Nanobody variants against an archaeal DUF424 family protein

The target is a DUF424 family protein from Archaea, possibly a single domain of it: MYVKIHPSGEKEVVAICDEVLIGKKLTQGELELNISESFYKGDKKSVEEVKEIMLASKNLNLVGEETIALAINLKILDKENIIEVCGVEHAQLFSN

The starting nanobody, numbered sequentially along the chain: QVQLVESGGGLVQPGGSLRLSCAASGFTFFENVFNWYRQVPGQGLEWVTSIEDESLRRYADSVKGRFTVSRDNPKSTVSLQMNSLKPEDTGVYYCMAQDPINPRPKHWGQGTQVTVSS

Predicted starting complex, target first:
């Protein structure tokens, strides 16, 4: 999985994406999911490294079946908060 | 204080292009969903497009393929690239921000006029 950290003022957003999805632009109905290299293509991390990052992060942007399944398994993401475009899952998490 | 300021409107011929900008201040930019609406003369307010985050966008059928919405979180700006403009795209374009967790109140800009006429 790719992990990229994006500073935004005093906060940060951690973008996590399945490797095979990088660069895809998906359109279904009114929805467009653009999985840009600039936002998602960071460092490659192992599953165990990603688990630690997910649990330590307050703001997550997640794309892909593997990435989403991991967040559900850690119980930080509810299934009702997942959007699907052309079979690709996406979710955003904010915590206090 | 929350502010949204639109710019980039003007007069253009059919088939032309314009790029609208929405500068935002006074709130946490990356957490908000940003929307473009337009007020068409003699009609109601019409949703045009939304950008929910860095990757997820929505487009009305009438503009899909011609308009592209984007956001620049470091600069706190939202942009609307409008290509292949038609007379029916004429109206006042408004930027609107809404917090996905607390959807009220909605924050609106002043609007910018777009006129497509030969």
């Amino acid at each position: 999985m790719y992990v990229k950290i994006h500073p935004s003022g005093e906060k940060e957003v951690v973008a996590i994406c399945d490797e095979v999805l990088i660069g895809k632009k998906l359109t279904q109905g009114e929805l467009e999911l653009n999985i840009s290299e600039s936002f998602y293509k960071g460092d490659k991390k192992s599953v165990e490294e990603v688990k630690e990052i997910m649990l330590a992060s307050k703001n997550l942007n997640l794309v892909g079946e593997e990435t989403i399944a991991l967040a559900i398994n850690l119980k930080i993401l509810d299934k009702e908060n997942i959007i699907e475009v052309c079979g690709v899952e996406h979710a955003q998490l904010f915590s206090n | 204080q929350v502010q949204l300021v639109e710019s980039g409107g003007g007069l253009v011929q059919p088939g032309g292009s314009l790029r609208l900008s929405c500068a935002a201040s006074g709130f946490t930019f990356f957490e908000n969903v940003f929307n473009w609406y337009r007020q068409v003369p003699g009609q109601g307010l019409e949703w045009v497009t939304s950008i929910e985050d860095e990757s997820l966008r929505r487009y009305a059928d009438s503009v899909k393929g011609r308009f592209t919405v984007s956001r620049d979180n470091p600069k706190s700006t939202v942009s609307l690239q409008m290509n292949s403009l038609k007379p029916e795209d004429t109206g006042v374009y408004y930027c609107m921000a809404q917090d996905p967790i607390n959807p009220r109140p909605k924050h609106w800009g002043q609007g910018t006029q777009v006129t497509v006429s030969s």

All structures and binding outcomes here are computed predictions, with no measurements behind them.

The first variant combines Glu31→Gly, Arg58→Tyr and Tyr59→His in the binder, and computed binding goes down sharply. In the starting design, Glu31 in CDR1 forms a salt bridge with target Lys11. In CDR2, Arg58 forms another with target Glu30, and Tyr59 hydrogen bonds to that same residue, backbone to backbone. The variant cannot be placed reliably on the target. Removing both charge pairs is a plausible cause, and the starting design remains the running best.

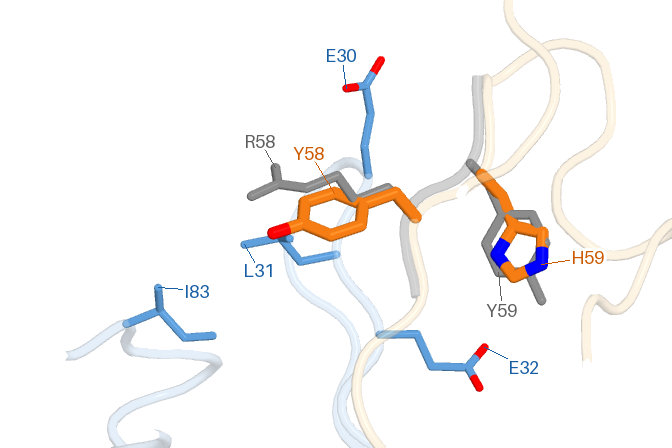
Arg58→Tyr and Tyr59→His near target Glu30, Leu31 and Glu32, with old side chains in gray, new ones in orange and target residues in blue. In every panel, a dashed line is a polar contact in that particular model; the text follows the consensus of the predictions, so the two can differ.

With Asp53→Asn, Leu56→Asn and Tyr59→Trp, all in CDR2, the predicted effect is strongly negative. Originally Asp53 hydrogen bonds to target His90, Leu56 rests against target Ile83 and His90, and Tyr59 lies along target Glu32. The model finds no dependable binding arrangement. A polar amide may be a poor substitute for leucine beside Ile83, but the three changes cannot be separated.

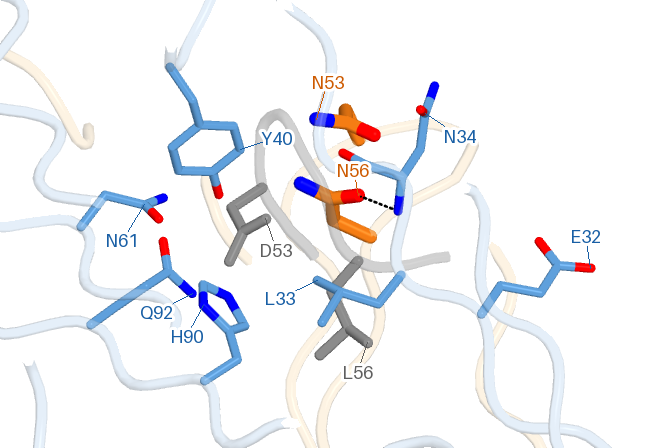
Leu56→Asn and Asp53→Asn, with target Leu33, His90 and Gln92.

Next come Asp53→Thr, Ser55→Asn and Arg58→Leu, which send computed binding far down. Ser55 had a hydrogen bond to target Tyr40 and a backbone bond to target Asn34. The new complex is too uncertain to read contacts from, although leucine cannot replace arginine's charge opposite target Glu30.

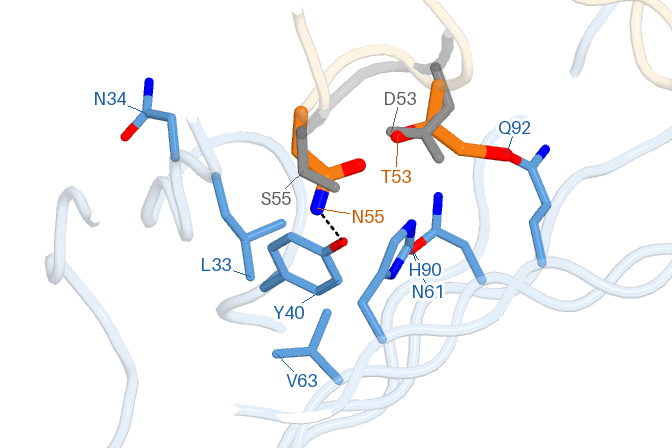
Ser55→Asn and Asp53→Thr, with target Asn34, Tyr40 and His90.

Ser55→Ala together with Pro100→Met makes computed binding go up. Ala55 gives up the hydrogen bond to target Tyr40 but still sits against it and keeps the backbone bond to target Asn34. In CDR3, Pro100 only grazed target Phe94, whereas the longer, nonpolar methionine packs against it. Binder Asp53 also gains a hydrogen bond to target Gln92. Better coverage of the Phe94 ring may explain the gain, and both changes enter the running best.

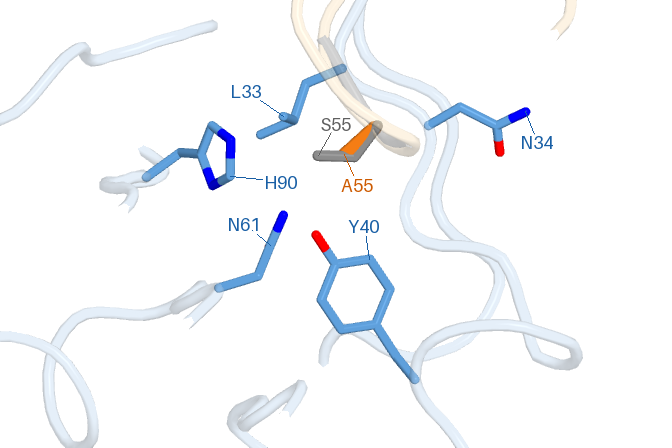
Ser55→Ala beside target Asn34 and Tyr40.

For Leu56→Ser, Tyr59→Met and Ile101→Glu, the predicted effect is large and negative. Leu56 was nestled against target Leu33, Ile83 and His90, which serine hardly reaches. Met59 keeps the backbone bond to target Glu30 but loses tyrosine's packing on target Glu32. In CDR3, Glu101 still touches target Phe94, now offering a charge where isoleucine offered hydrocarbon. Lost nonpolar contact is the likely common thread.

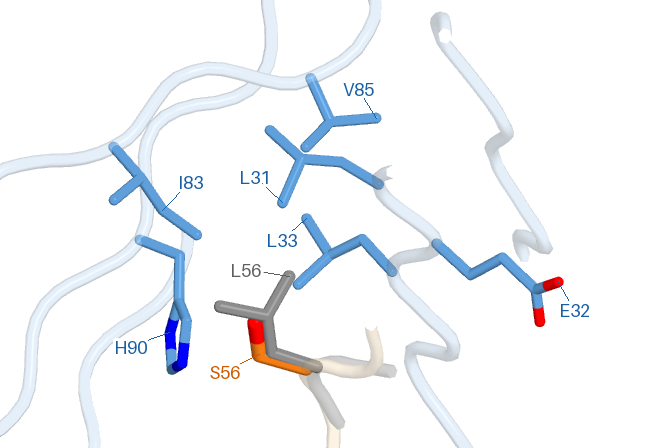
Leu56→Ser, with target Leu33, Ile83 and His90.

Pairing Phe34→Met with Arg57→Met has a positive predicted effect. Binder position 34, in CDR1, has no lasting target contact with either side chain. Met57 retains the backbone bond to target Glu32, though arginine's packing against that residue is gone in this model. The contacts do not explain the improvement. Both methionines are carried forward in the running best.

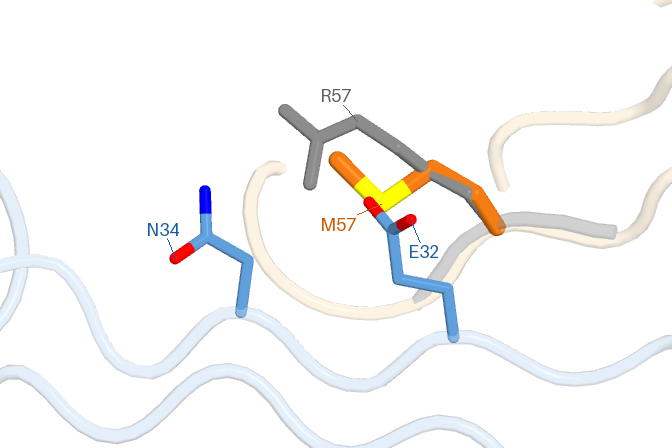
Arg57→Met near target Glu32 and Asn34.

Computed binding drops steeply with Glu31→Gly, Glu52→Leu and Arg58→Val. Gly31 loses the salt bridge to target Lys11, and Val58 touches target Glu30 without being able to pair with its charge. Position 52 in CDR2 stays on the fringe, near target Gln92. Binder Met100 also comes away from target Gln92 and Phe94, and binder Asp53 loses its bond to Gln92. As in the first variant, the missing salt bridges are the obvious suspects.

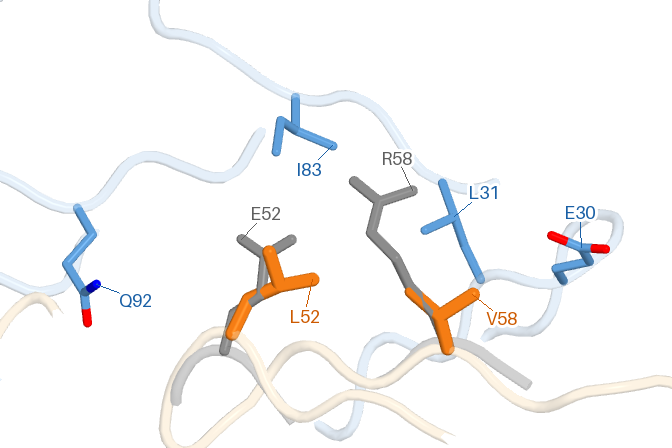
Arg58→Val and Glu52→Leu, with target Glu30, Leu31 and Gln92.

Three neighboring CDR2 changes, Glu52→Pro, Asp53→Asn and Glu54→Pro, raise computed binding. Pro52 only brushes target Gln92, Asn53 keeps the hydrogen bonds to target His90 and Gln92, and Pro54 takes over the packing on target Phe39. Binder Leu56 actually loses contact with target Ile83. Since no contact is added, the benefit may come from prolines stiffening the loop, or from shedding negative charge against an acidic target. This variant becomes the running best.

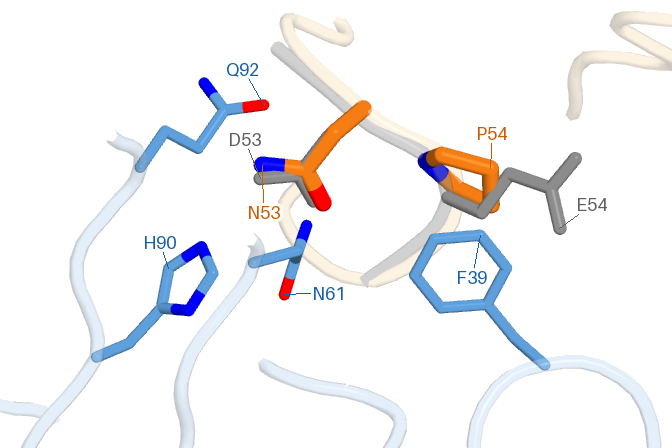
Asp53→Asn and Glu54→Pro, with target Phe39, His90 and Gln92.

Phe30→Leu plus Leu56→Phe leaves computed binding essentially unchanged. Phe30 in CDR1 spans target Ser8, Lys11, Val13, Asn59 and Phe94, and of these the smaller leucine holds only Val13. Meanwhile Phe56 extends from target His90 to Leu31 and Ile83, and binder Thr28 meets target Lys11. A loss at one site may be offsetting a gain at the other. Neither change is kept.

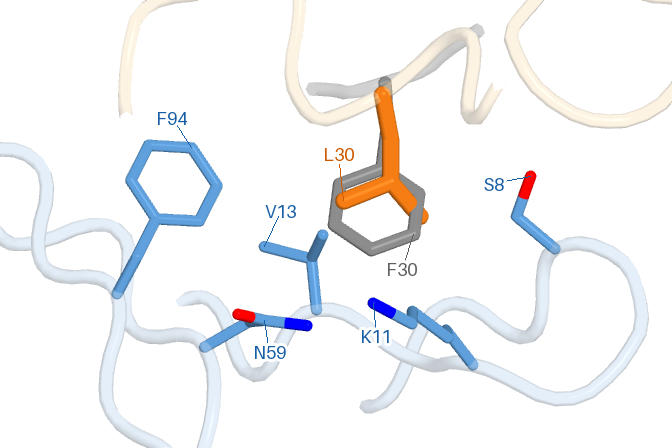
Phe30→Leu among target Ser8, Lys11, Val13, Asn59 and Phe94.

The predicted effect of Phe30→Ser, Pro52→Leu and Arg58→Tyr is heavily negative. Serine leaves the phenylalanine's patch almost bare, and Leu52 is as peripheral as proline was. Tyr58 lies against target Glu30 and Leu31 but forms no salt bridge. Although binder Trp47 now touches target Glu30, binder Asp61 also comes close to it, probably adding repulsion where there had been attraction.

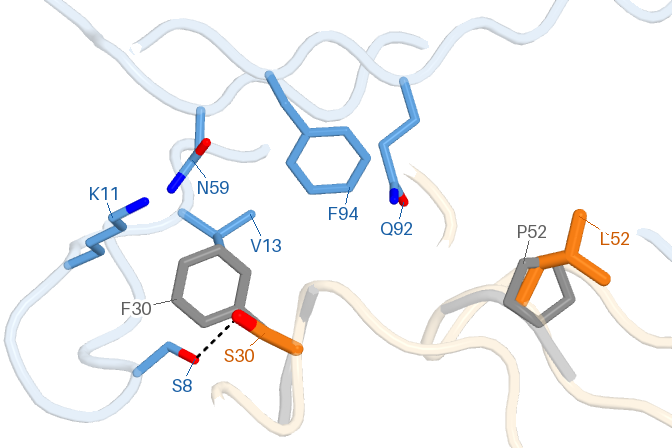
Phe30→Ser and Pro52→Leu, with target Val13, Gln92 and Phe94.

When Phe30→Leu is combined with Glu31→Asp and Leu56→Met, computed binding goes down. Leu30 reaches target Ser8 and Val13 but not the rest of the patch. Asp31 preserves the salt bridge to target Lys11, and Met56 adds contact with target Ile83. Methionine may make up for the missing ring less well than Phe56 did, or the shorter acid may carry its own cost.

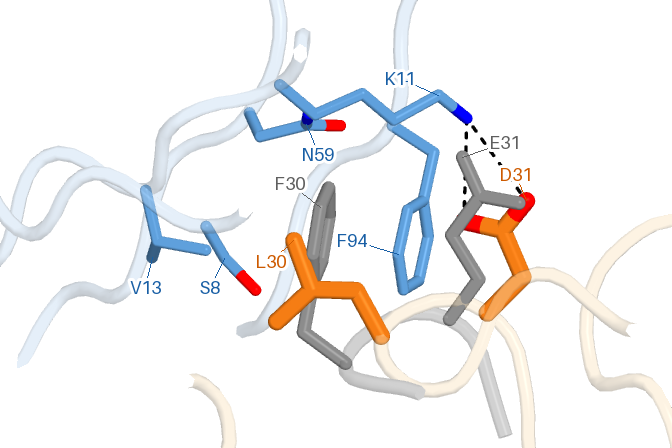
Phe30→Leu and Glu31→Asp, with target Ser8, Lys11, Val13 and Phe94.

Phe30→Tyr with Arg58→Ser gives a negative predicted effect. Tyrosine keeps most of the ring's contacts, dropping target Lys11 and adding a hydrogen bond to target Asn59. Ser58 loses both the salt bridge to target Glu30 and the packing on target Leu31. That looks like the likelier cost, though tyrosine is never tested alone.

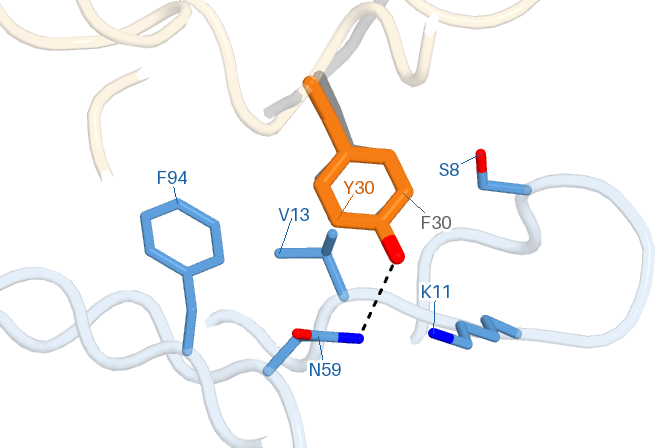
Phe30→Tyr, with target Val13, Asn59 and Phe94.

The next variant carries Glu31→Asp and Ala55→Ile, and computed binding falls. This time the shorter aspartate fails to bridge to target Lys11 and rests on target Phe94 instead. Ile55 keeps the backbone bond to target Asn34 and spreads from target Tyr40 onto Leu33, Phe39 and His90. The added packing either fails to repay the lost salt bridge or crowds a site suited to a small residue.

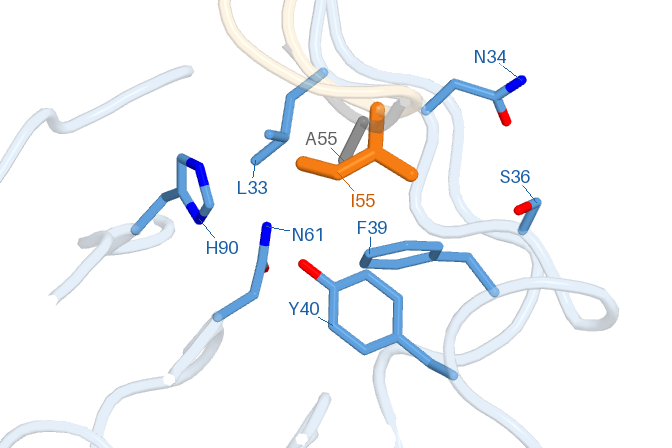
Ala55→Ile among target Leu33, Asn34, Phe39, Tyr40 and His90.

After Asn53→Trp and Met100→Val, computed binding goes down a long way. Tryptophan covers target Ile83, His90, Gln92 and Phe94 and still hydrogen bonds to His90, but the bond to Gln92 disappears. Val100 remains on target Phe94. A bulky ring may fit this polar spot badly, and the shorter valine may contribute too. More contact does not necessarily mean better predicted binding.

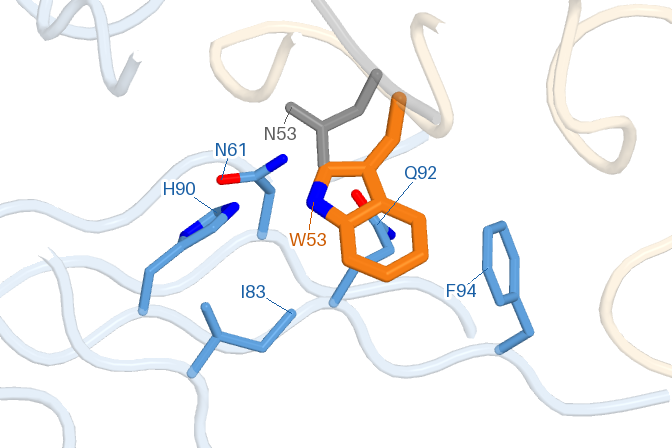
Asn53→Trp, with target Ile83, His90, Gln92 and Phe94.

Asn53→Asp alongside Gln98→Glu has a neutral predicted effect. Aspartate makes the same hydrogen bonds to target His90 and Gln92, and position 98 in CDR3 has no persistent target contact before or after. This suggests that shape and hydrogen bonding matter more than charge at 53, and that asparagine was probably not the main source of the earlier CDR2 gain. The running best stands.

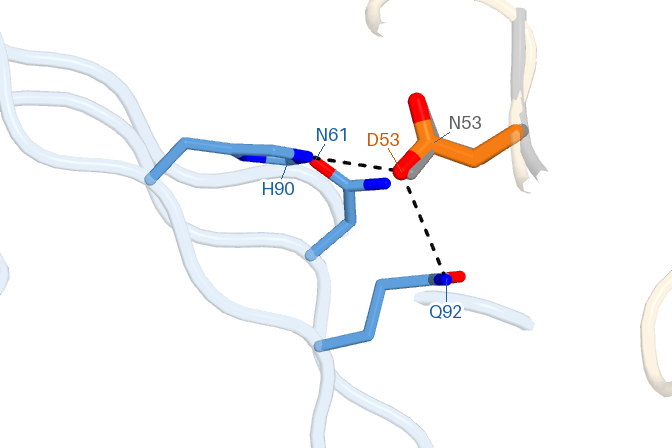
Asn53→Asp beside target His90 and Gln92.

Together, Asn53→Thr, Leu56→Val and Ile101→Tyr produce a large drop in computed binding. Like tryptophan, Thr53 keeps the hydrogen bond to target His90 and loses the one to target Gln92. Val56 still touches His90. Tyr101 stays on target Phe94, reaches target Asn81 and bonds to the backbone of Gln92, without rescuing the variant. The recurring loss suggests that position 53 needs both hydrogen bonds, though the other changes may share the blame.

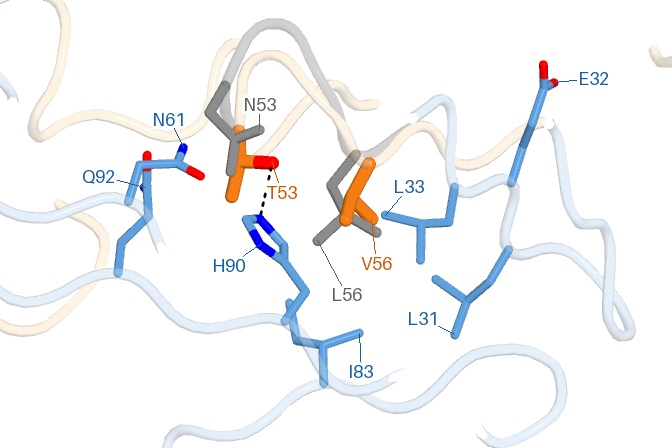
Asn53→Thr and Leu56→Val, with target Ile83, His90 and Gln92.

Computed binding holds about steady with Val33→Glu and Pro52→Glu. Binder position 33 in CDR1 makes no stable contact either way, while the restored Glu52 hydrogen bonds to target Gln92. Proline therefore seems dispensable at 52. That hints at Pro54 as the useful part of the earlier trio, but no variant isolates it. These changes are not adopted.

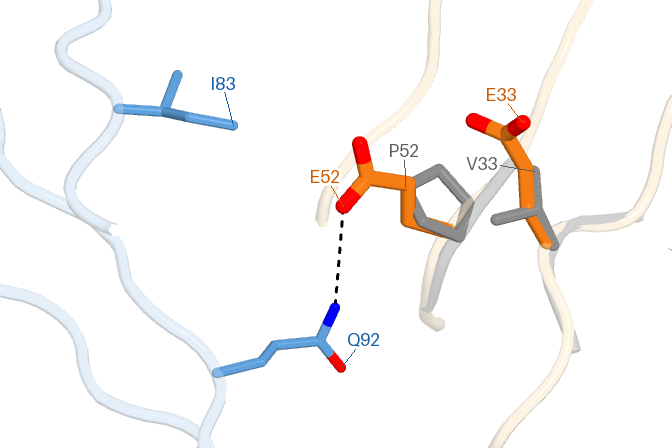
Pro52→Glu and Val33→Glu, with target Ile83 and Gln92.

For Glu31→Asp with Leu56→Ile, the predicted effect is negative. Asp31 again misses target Lys11 and only skims target Phe94. Ile56 adds target Leu31 and Leu33 to its contact with His90, which apparently does not compensate. Glutamate's extra methylene probably makes the salt bridge easier to hold.

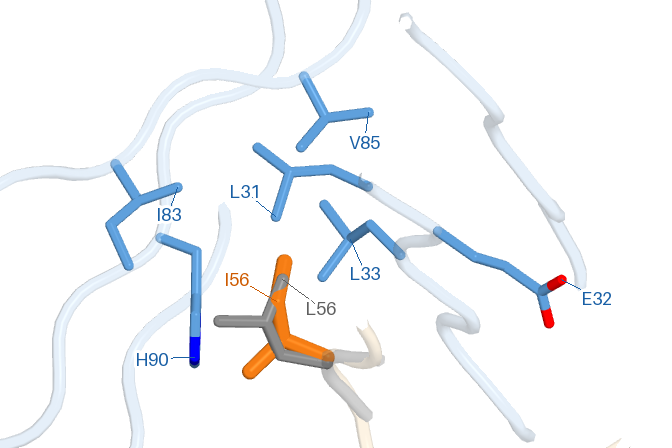
Leu56→Ile, with target Leu31, Leu33 and His90.

The best design overall carries Phe34→Met, Glu52→Pro, Asp53→Asn, Glu54→Pro, Ser55→Ala, Arg57→Met and Pro100→Met. Its computed binding is far above that of the start, and its interface is modelled with confidence.

Its sequence is: QVQLVESGGGLVQPGGSLRLSCAASGFTFFENVMNWYRQVPGQGLEWVTSIPNPALMRYADSVKGRFTVSRDNPKSTVSLQMNSLKPEDTGVYYCMAQDMINPRPKHWGQGTQVTVSS

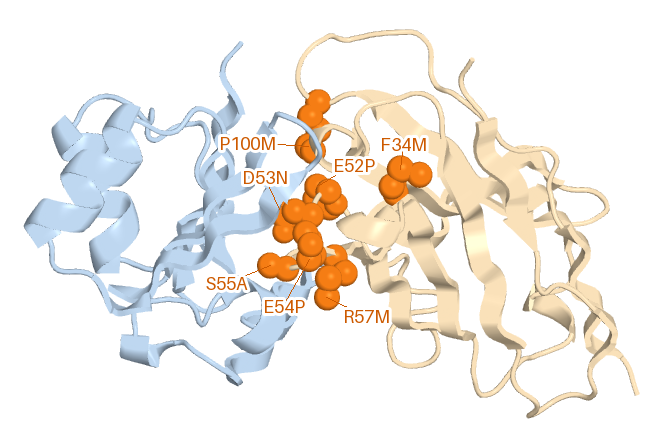
The final complex, with the target in pale blue, the binder in pale orange and side chains that differ from the start as orange spheres.

Against this target, the predictions favor a CDR2 that runs along the target's strand, with backbone hydrogen bonds from binder positions 55, 57 and 59 to target Asn34, Glu32 and Glu30. They also favor two salt bridges, binder Arg58 to target Glu30 and binder Glu31 to target Lys11. Every variant replacing either binder residue loses computed binding, though always in company with other changes.

Elsewhere on the binder, the preferred pattern is asparagine or aspartate at 53 for target His90 and Gln92, proline at 54 against target Phe39, and a small residue at 55 beside target Tyr40. Position 56 suits a sizable hydrophobic side chain such as leucine or phenylalanine, and tyrosine at 59 covers target Glu32. Binder Phe30, Met100 and Ile101 supply nonpolar surface around target Phe94, while position 52 looks more forgiving. The predictions argue against shortening Glu31, removing the charge at 58, putting small polar residues at 30 or 56, and trading the hydrogen bonds at 53 for bulk.